The target is a DUF413 domain-containing protein from Oceanospirillaceae.

Target sequence: MELETKFHDCFRTDKRFEDKVHFPYGFLKSGEFTIEQAGLLDLKGNAYQELATGLRKPRGEAEREFVAFCSGKKQAETVHERLWQRYQSKVTAASNTVSFNKKRLSQSVLSEEEM

Starting nanobody, numbered sequentially rather than by an antibody scheme: QVQLVESGGALVQPGGSLRLSCAASGFTFSNSVMRWYRQAPGKEREWVAAISLSGSRKTYEDSVKGRFTISRDDARNTVYLQMNSLKPEDTAVYYCAAVELTPGRRPLFLDRKDHWGQGTQVTVSS

Co-folded model of the target and the binder:
């Protein structure tokens, strides 16, 4: 009996998460994520995004703690929080490298994947 | 100067309908997730509904699903809450809220700024 199995009910979504702007061949093939991390992003990344942007009401302790992390009230502690932080750092690094694409990155992330 | 101005609150009978409006100014409405909250007397403010930037995603608190509809009109910088089949437990002050999202310097991808309106009273009573 594993604690991770109990948390699989959290961060439910009805579609897989994609970011074709920054990861056109998926998260695993990018080399930036482990197999487990890429799987979590695929299955739960839309929930992470919705919680981080305020589109979704948090349910249960794990999601409430995630929102607190996204709001700057705590450091990343759970596997979900650390993974979302890692994902965001990769996306932010790509944006900072090409400043004229900042408008496109914001539009891509906000309108297509985060919203 | 950021402003969120709610309107449309009224006294209605159970089973009735109301449409709330929230006019926004002083921030980038098209880059904001718009939300409705409500607060009954003596209770904590509770989340009711939210709508994504494009309007393609809409989320609702379980007790209002199927009865309430959130929508937005970016040309008028306005968000709406259509409330049908109203019940006495829907009695509350309804607040418009915005989560303004911009690329930023925080560890998270986007800088998040929260804005709140003053509220409009909805009373559902016989």

All structures and binding outcomes here are computed predictions, and none has been measured.

The first design changes binder Ala50, which rests against target Leu55, to Met. Carrying it, the binder is predicted to bind far worse than the starting design, which remains the incumbent. No reliable pose emerges; methionine probably needs more room than this CDR2 position offers.

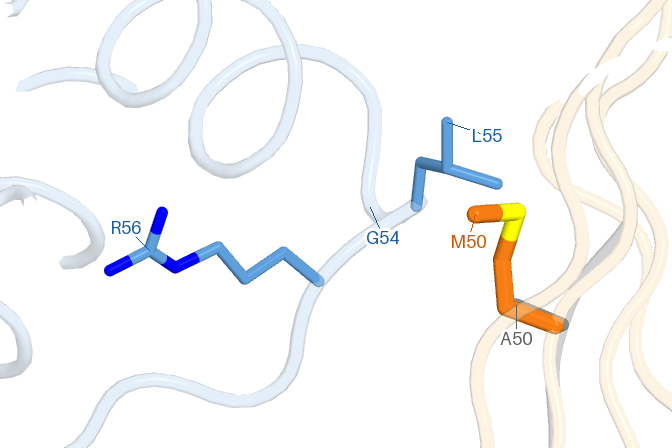
Ala50 to Met, overlaid on the earlier pose, with the old side chain gray, the new orange, and target Gly54, Leu55 and Arg56 blue. The close-ups each come from a single predicted structure, whose polar contacts are dashed; the discussion ignores those that don't recur across predictions.

The next design changes binder Ser52 to Ala, Leu53 to Ile, Val99 to Ile and Leu110 to Pro. The first three touch target Leu55, Met115 and Thr53, respectively; the fourth has no steady partner. According to the model, the set likely diminishes binding, and it is dropped. The pose is uncertain, leaving the cause unexplained.

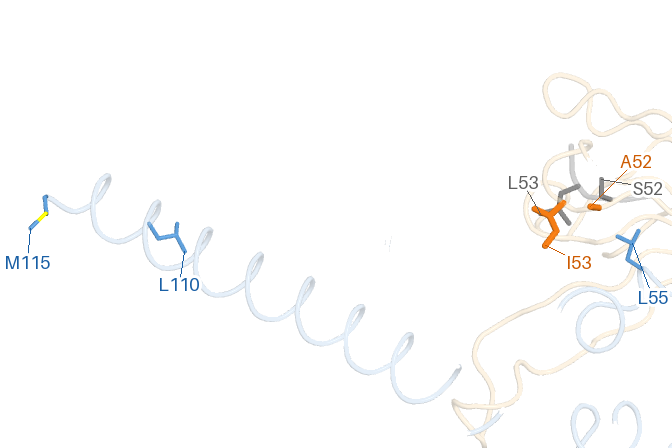
Ser52 to Ala and Leu53 to Ile, with target Leu55, Leu110 and Met115.

Binder Ser52 to Ala and Leu110 to Pro return alongside Pro103 to Ser and Phe109 to Leu. Pro103 contacts target Lys102, and Phe109 grazes target Gln88. Predicted binding is roughly preserved, and the incumbent stays. In a shifted pose, Ala52 keeps target Leu55, Ser103 has no steady contact, and Leu109 meets target Phe69 and Cys70. Gains and losses may cancel.

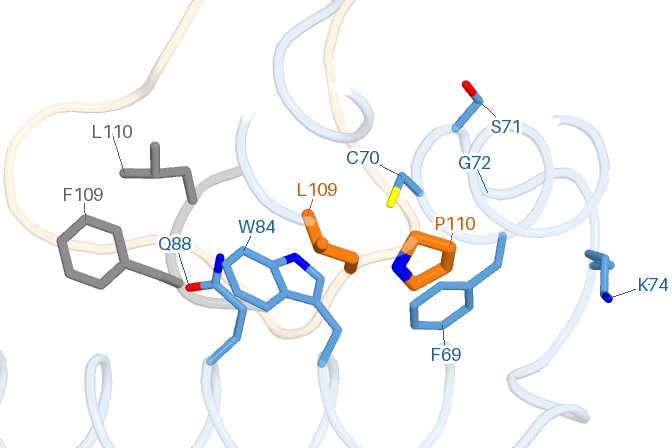
Phe109 to Leu and Leu110 to Pro, with target Phe69, Cys70 and Gln88, the old binder overlaid on the new pose.

Binder Arg106 to Gly and Phe109 to Val replace a CDR3 residue with no steady partner and one grazing target Gln88. Predicted affinity goes up, making this the incumbent. The binder shifts, and its Val109 backbone hydrogen-bonds to Gln88, while Gly106 stays unengaged. Shedding bulk may let the loop settle closer, though neither substitution is tested alone.

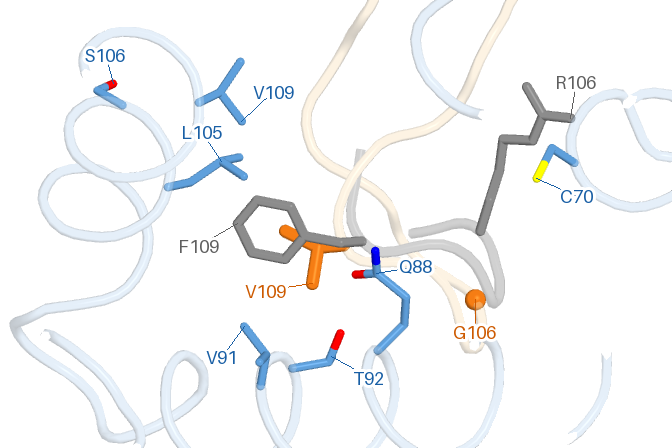
Arg106 to Gly and Phe109 to Val, with target Gln88, Val91 and Thr92.

Next come binder Ser56 to Arg, Val99 to Asn, Pro103 to Leu and Leu108 to Val. Ser56 hydrogen-bonds to the target's Glu114 backbone, Val99 touches target Thr53, Pro103 now meets target Leu105, and Leu108 brushes target Gln88 and Thr92. Together, the substitutions are predicted to be beneficial, and all are kept.

The pose moves again: Leu103 lies against target Met115, Val108 against target His22 and Val91, and binder Glu61 against target Lys57. Arg56 only skims target Glu112, as Asn99 does target Thr53 and Gly54. Better hydrophobic packing may explain the gain, but no single substitution can be credited.

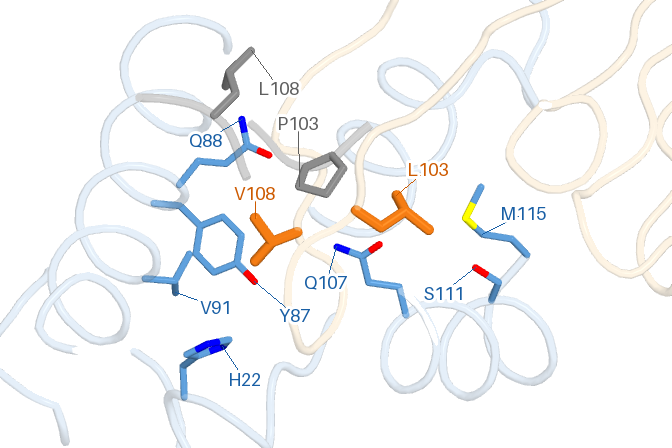
Leu108 to Val and Pro103 to Leu, with target His22, Val91 and Met115, the old binder overlaid on the new pose.

Binder Ile51 to Phe enlarges a residue in marginal contact with target Leu55. The mutant is expected to bind far less avidly than the incumbent and is discarded. Phe51 still hardly reaches Leu55, and binder Leu53 and Asn99 even gain hydrogen bonds, so the contacts do not explain the loss.

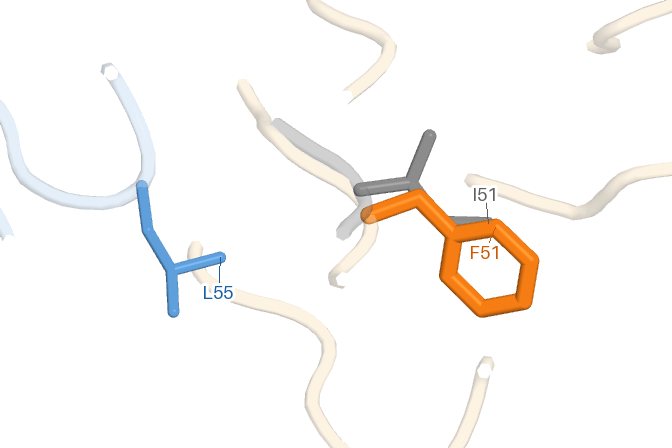
Ile51 to Phe, with target Leu55.

Binder Pro107 to Gly removes a ring that leans on target Phe17 and Asp19. Carrying it, the binder is predicted to bind better and becomes the incumbent. The Gly107 backbone hydrogen-bonds to target Gln49. The binder's Gly106 backbone now bonds to target Ser108 and Val109, and binder Val108 packs against the latter. Glycine's flexibility and free amide probably let the loop arrange its backbone in ways proline prevents.

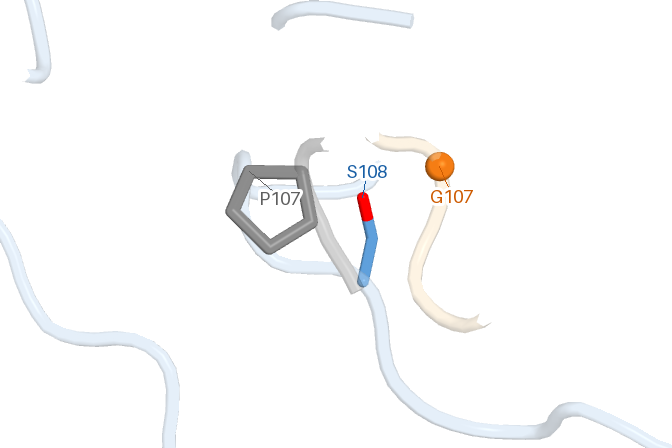
Pro107 to Gly, with target Ser108, the old binder overlaid on the new pose.

Binder Arg57 to Ile replaces a residue that forms a salt bridge with target Glu50 and lies against target Glu114. By the model's estimate, this likely diminishes binding sharply, so arginine stays. Ile57 keeps Glu114 but loses the bridge, and several CDR3 contacts disappear. The charge pair appears to anchor the binder.

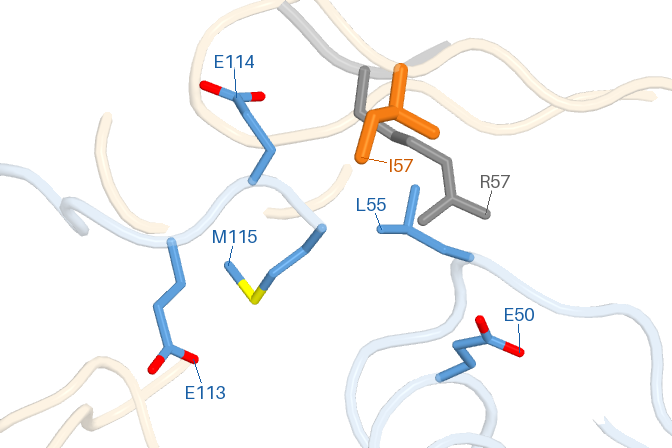
Arg57 to Ile, with target Glu50 and Glu114.

Binder Leu103 to Phe and Gly107 to Val alter the partners of target Met115 and Gln49. Modelled binding is greatly diminished, and the incumbent stands. Both contacts survive, both new side chains reach target Phe100, and Phe103 adds a backbone bond to target Val98, but binder Val109 leaves target Thr53. Bulk may strain the loop, though the contacts hardly explain so large a drop.

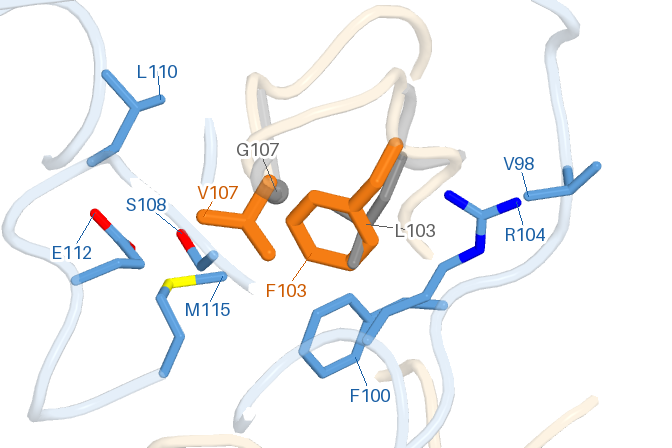
Gly107 to Val and Leu103 to Phe, with target Val98, Phe100, Ser108 and Met115.

Binder Ala50 to Ile and Leu103 to Trp enlarge residues touching target Leu55 and Met115. Predicted affinity goes down steeply, and neither is kept. The model cannot place the binder reliably; crowding at either site is plausible.

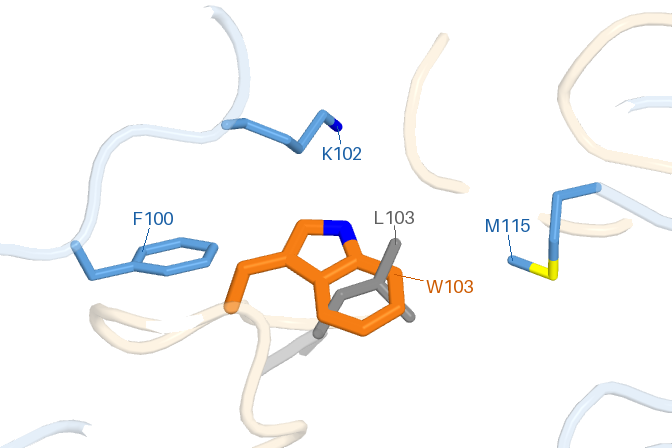
Leu103 to Trp, overlaid on the earlier pose, with target Phe100, Lys102 and Met115.

Another design combines binder Ala50 to Ser, Leu103 to Phe, Gly107 to Glu and Asp114 to Tyr. The old residues contact target Leu55, Met115, Gln49 and Ser71, respectively, the latter two through hydrogen bonds. The combination is predicted to be highly detrimental and is set aside. Without a dependable pose, the cause cannot be assigned.

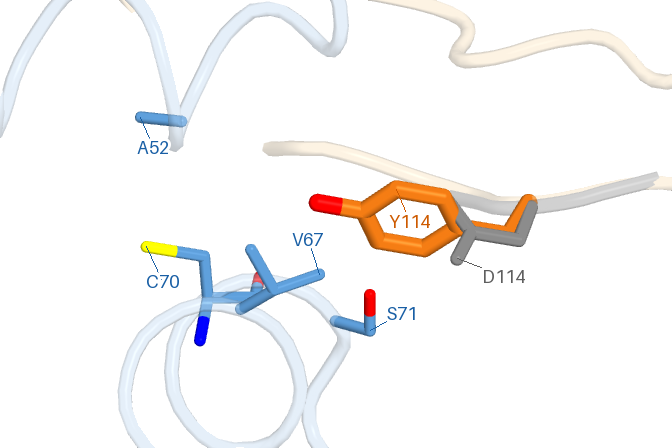
Asp114 to Tyr, overlaid on the earlier pose, with target Cys70 and Ser71.

Binder Arg56 to Tyr comes with Leu101 to Ala. Arg56 by now forms a salt bridge with target Glu112 and touches target Glu113, while Leu101 sits on target Thr53. The mutant is expected to bind far less avidly, so the incumbent holds. Its placement is unresolved; losing the charge, the packing or both could be responsible.

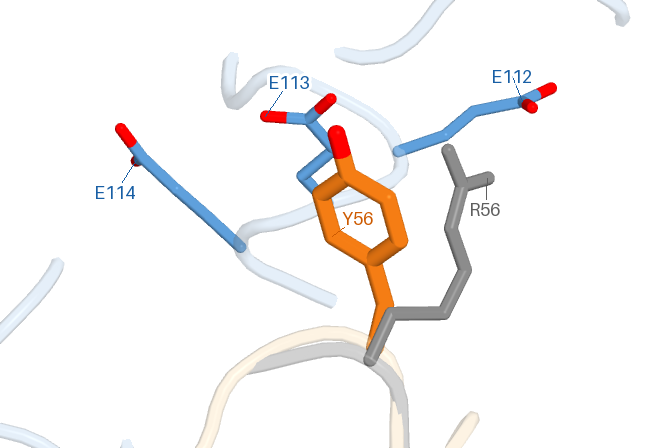
Arg56 to Tyr, overlaid on the earlier pose, with target Glu112, Glu113 and Glu114.

Binder Arg112 to Glu and Asp114 to Thr change two hydrogen-bond partners of target Ser71; Arg112 also bonds to the backbone of target Leu51 and Ala52. Carrying both, the binder is predicted to bind far worse, and they are dropped. No convincing pose results. Glutamate cannot donate hydrogen bonds to backbone carbonyls as arginine does, which may contribute.

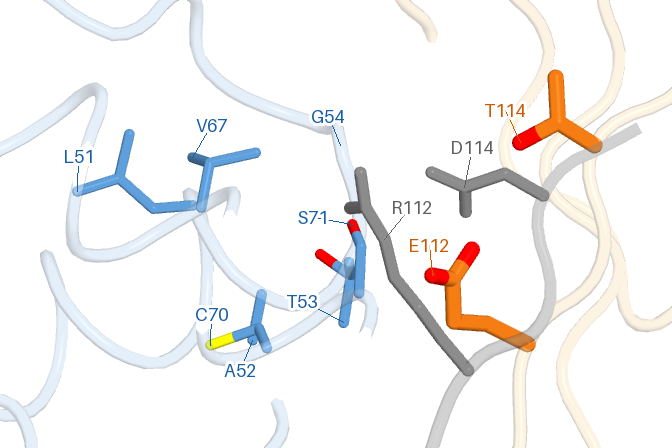
Arg112 to Glu and Asp114 to Thr, with target Leu51, Ala52 and Ser71.

Binder Arg57 to Tyr and Asn99 to Ser replace the salt-bridge partner of target Glu50 and a residue skimming target Thr53 and Gly54. The model says the pair likely diminishes binding, and it is not kept. Ser99 remains peripheral, and Tyr57 merely brushes target Leu55. Contacts form with target Gly54, while some with target Met115 and Ser108 vanish. The missing salt bridge is again a likely cause.

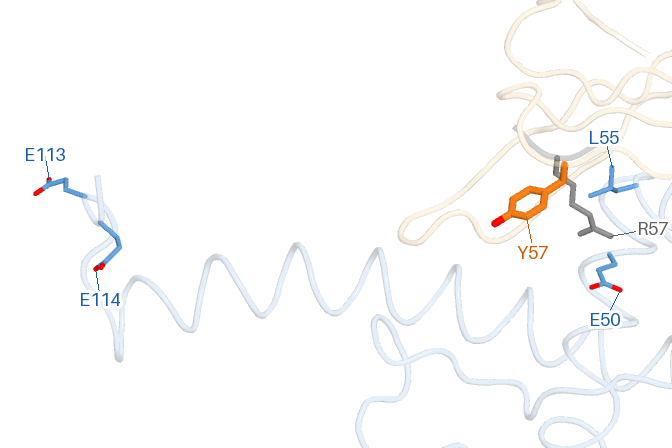
Arg57 to Tyr, with target Glu50, Leu55 and Glu114.

Binder Asn99 to Val, Leu103 to Ile, Val109 to Asp and Asp114 to Gln come together. Val109 packs against target Gln49, Ala52 and Thr53, its backbone bonding to target Gln49 and Gln88. The others respectively skim target Thr53 and Gly54, touch target Met115 and bond to target Ser71. The set is predicted to be strongly detrimental and is rejected.

In the shifted pose, Asp109 only grazes target Gln88, Ile103 moves to target Leu105, Gln114 disengages, and CDR2 loses contacts with target Met115. Putting a charge into valine's close-packed site may be part of the cost.

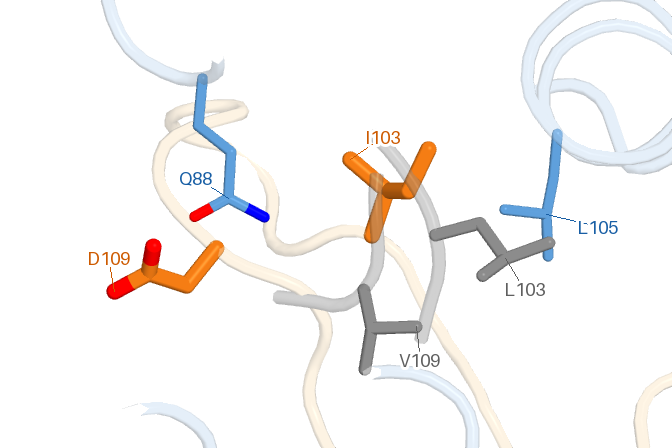
Val109 to Asp and Leu103 to Ile, with target Gln88 and Leu105, the old binder overlaid on the new pose.

Binder Ser52 to Phe alters a residue touching both target Leu55 and Met115. Predicted affinity falls a long way, and serine stays. No trustworthy pose is found, probably because the ring cannot fit between those side chains.

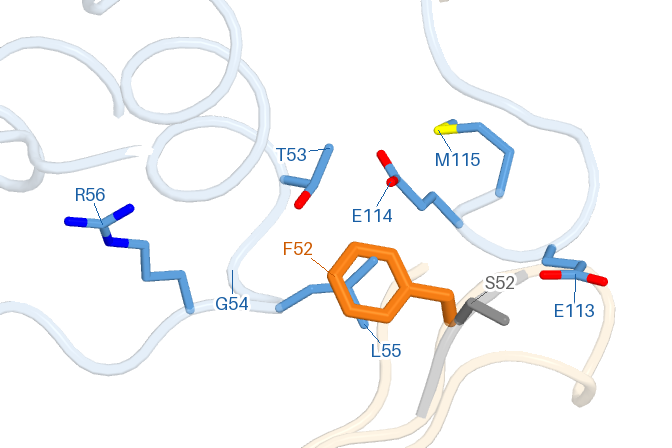
Ser52 to Phe, overlaid on the earlier pose, with target Leu55 and Met115.

The best design carries Ser56 to Arg, Val99 to Asn, Pro103 to Leu, Arg106 to Gly, Pro107 to Gly, Leu108 to Val and Phe109 to Val. It is predicted to bind far better than the start, through a confidently modelled interface.

Its sequence: QVQLVESGGALVQPGGSLRLSCAASGFTFSNSVMRWYRQAPGKEREWVAAISLSGRRKTYEDSVKGRFTISRDDARNTVYLQMNSLKPEDTAVYYCAANELTLGRGGVVLDRKDHWGQGTQVTVSS

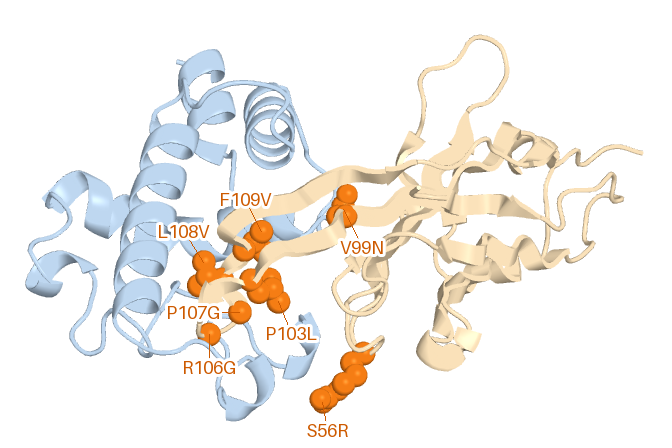
The final complex, with the target pale blue, the binder pale orange and the substituted side chains as orange spheres.

Around target Leu55 and Met115, the predictions favor small residues at binder positions 50 and 52, with leucine at 103. They also favor binder Arg57 opposite target Glu50 and, less directly tested, Arg56 opposite target Glu112.

In CDR3, they favor glycines at 106 and 107 followed by valines at 108 and 109. This stretch offers backbone hydrogen bonds to target Gln49, Gln88, Ser108 and Val109, plus compact packing on the target's helices; only Gly107's benefit is isolated. Binder Leu101 covers target Thr53, while binder Arg112 and Asp114 supply hydrogen bonds around target Ser71.

The predictions argue against enlarging binder positions 50 to 52 or removing the charge at 57. On evidence from combined substitutions only, they also disfavor aromatics at 103, a charge at 109, and replacing Gly107, Arg112 or Asp114.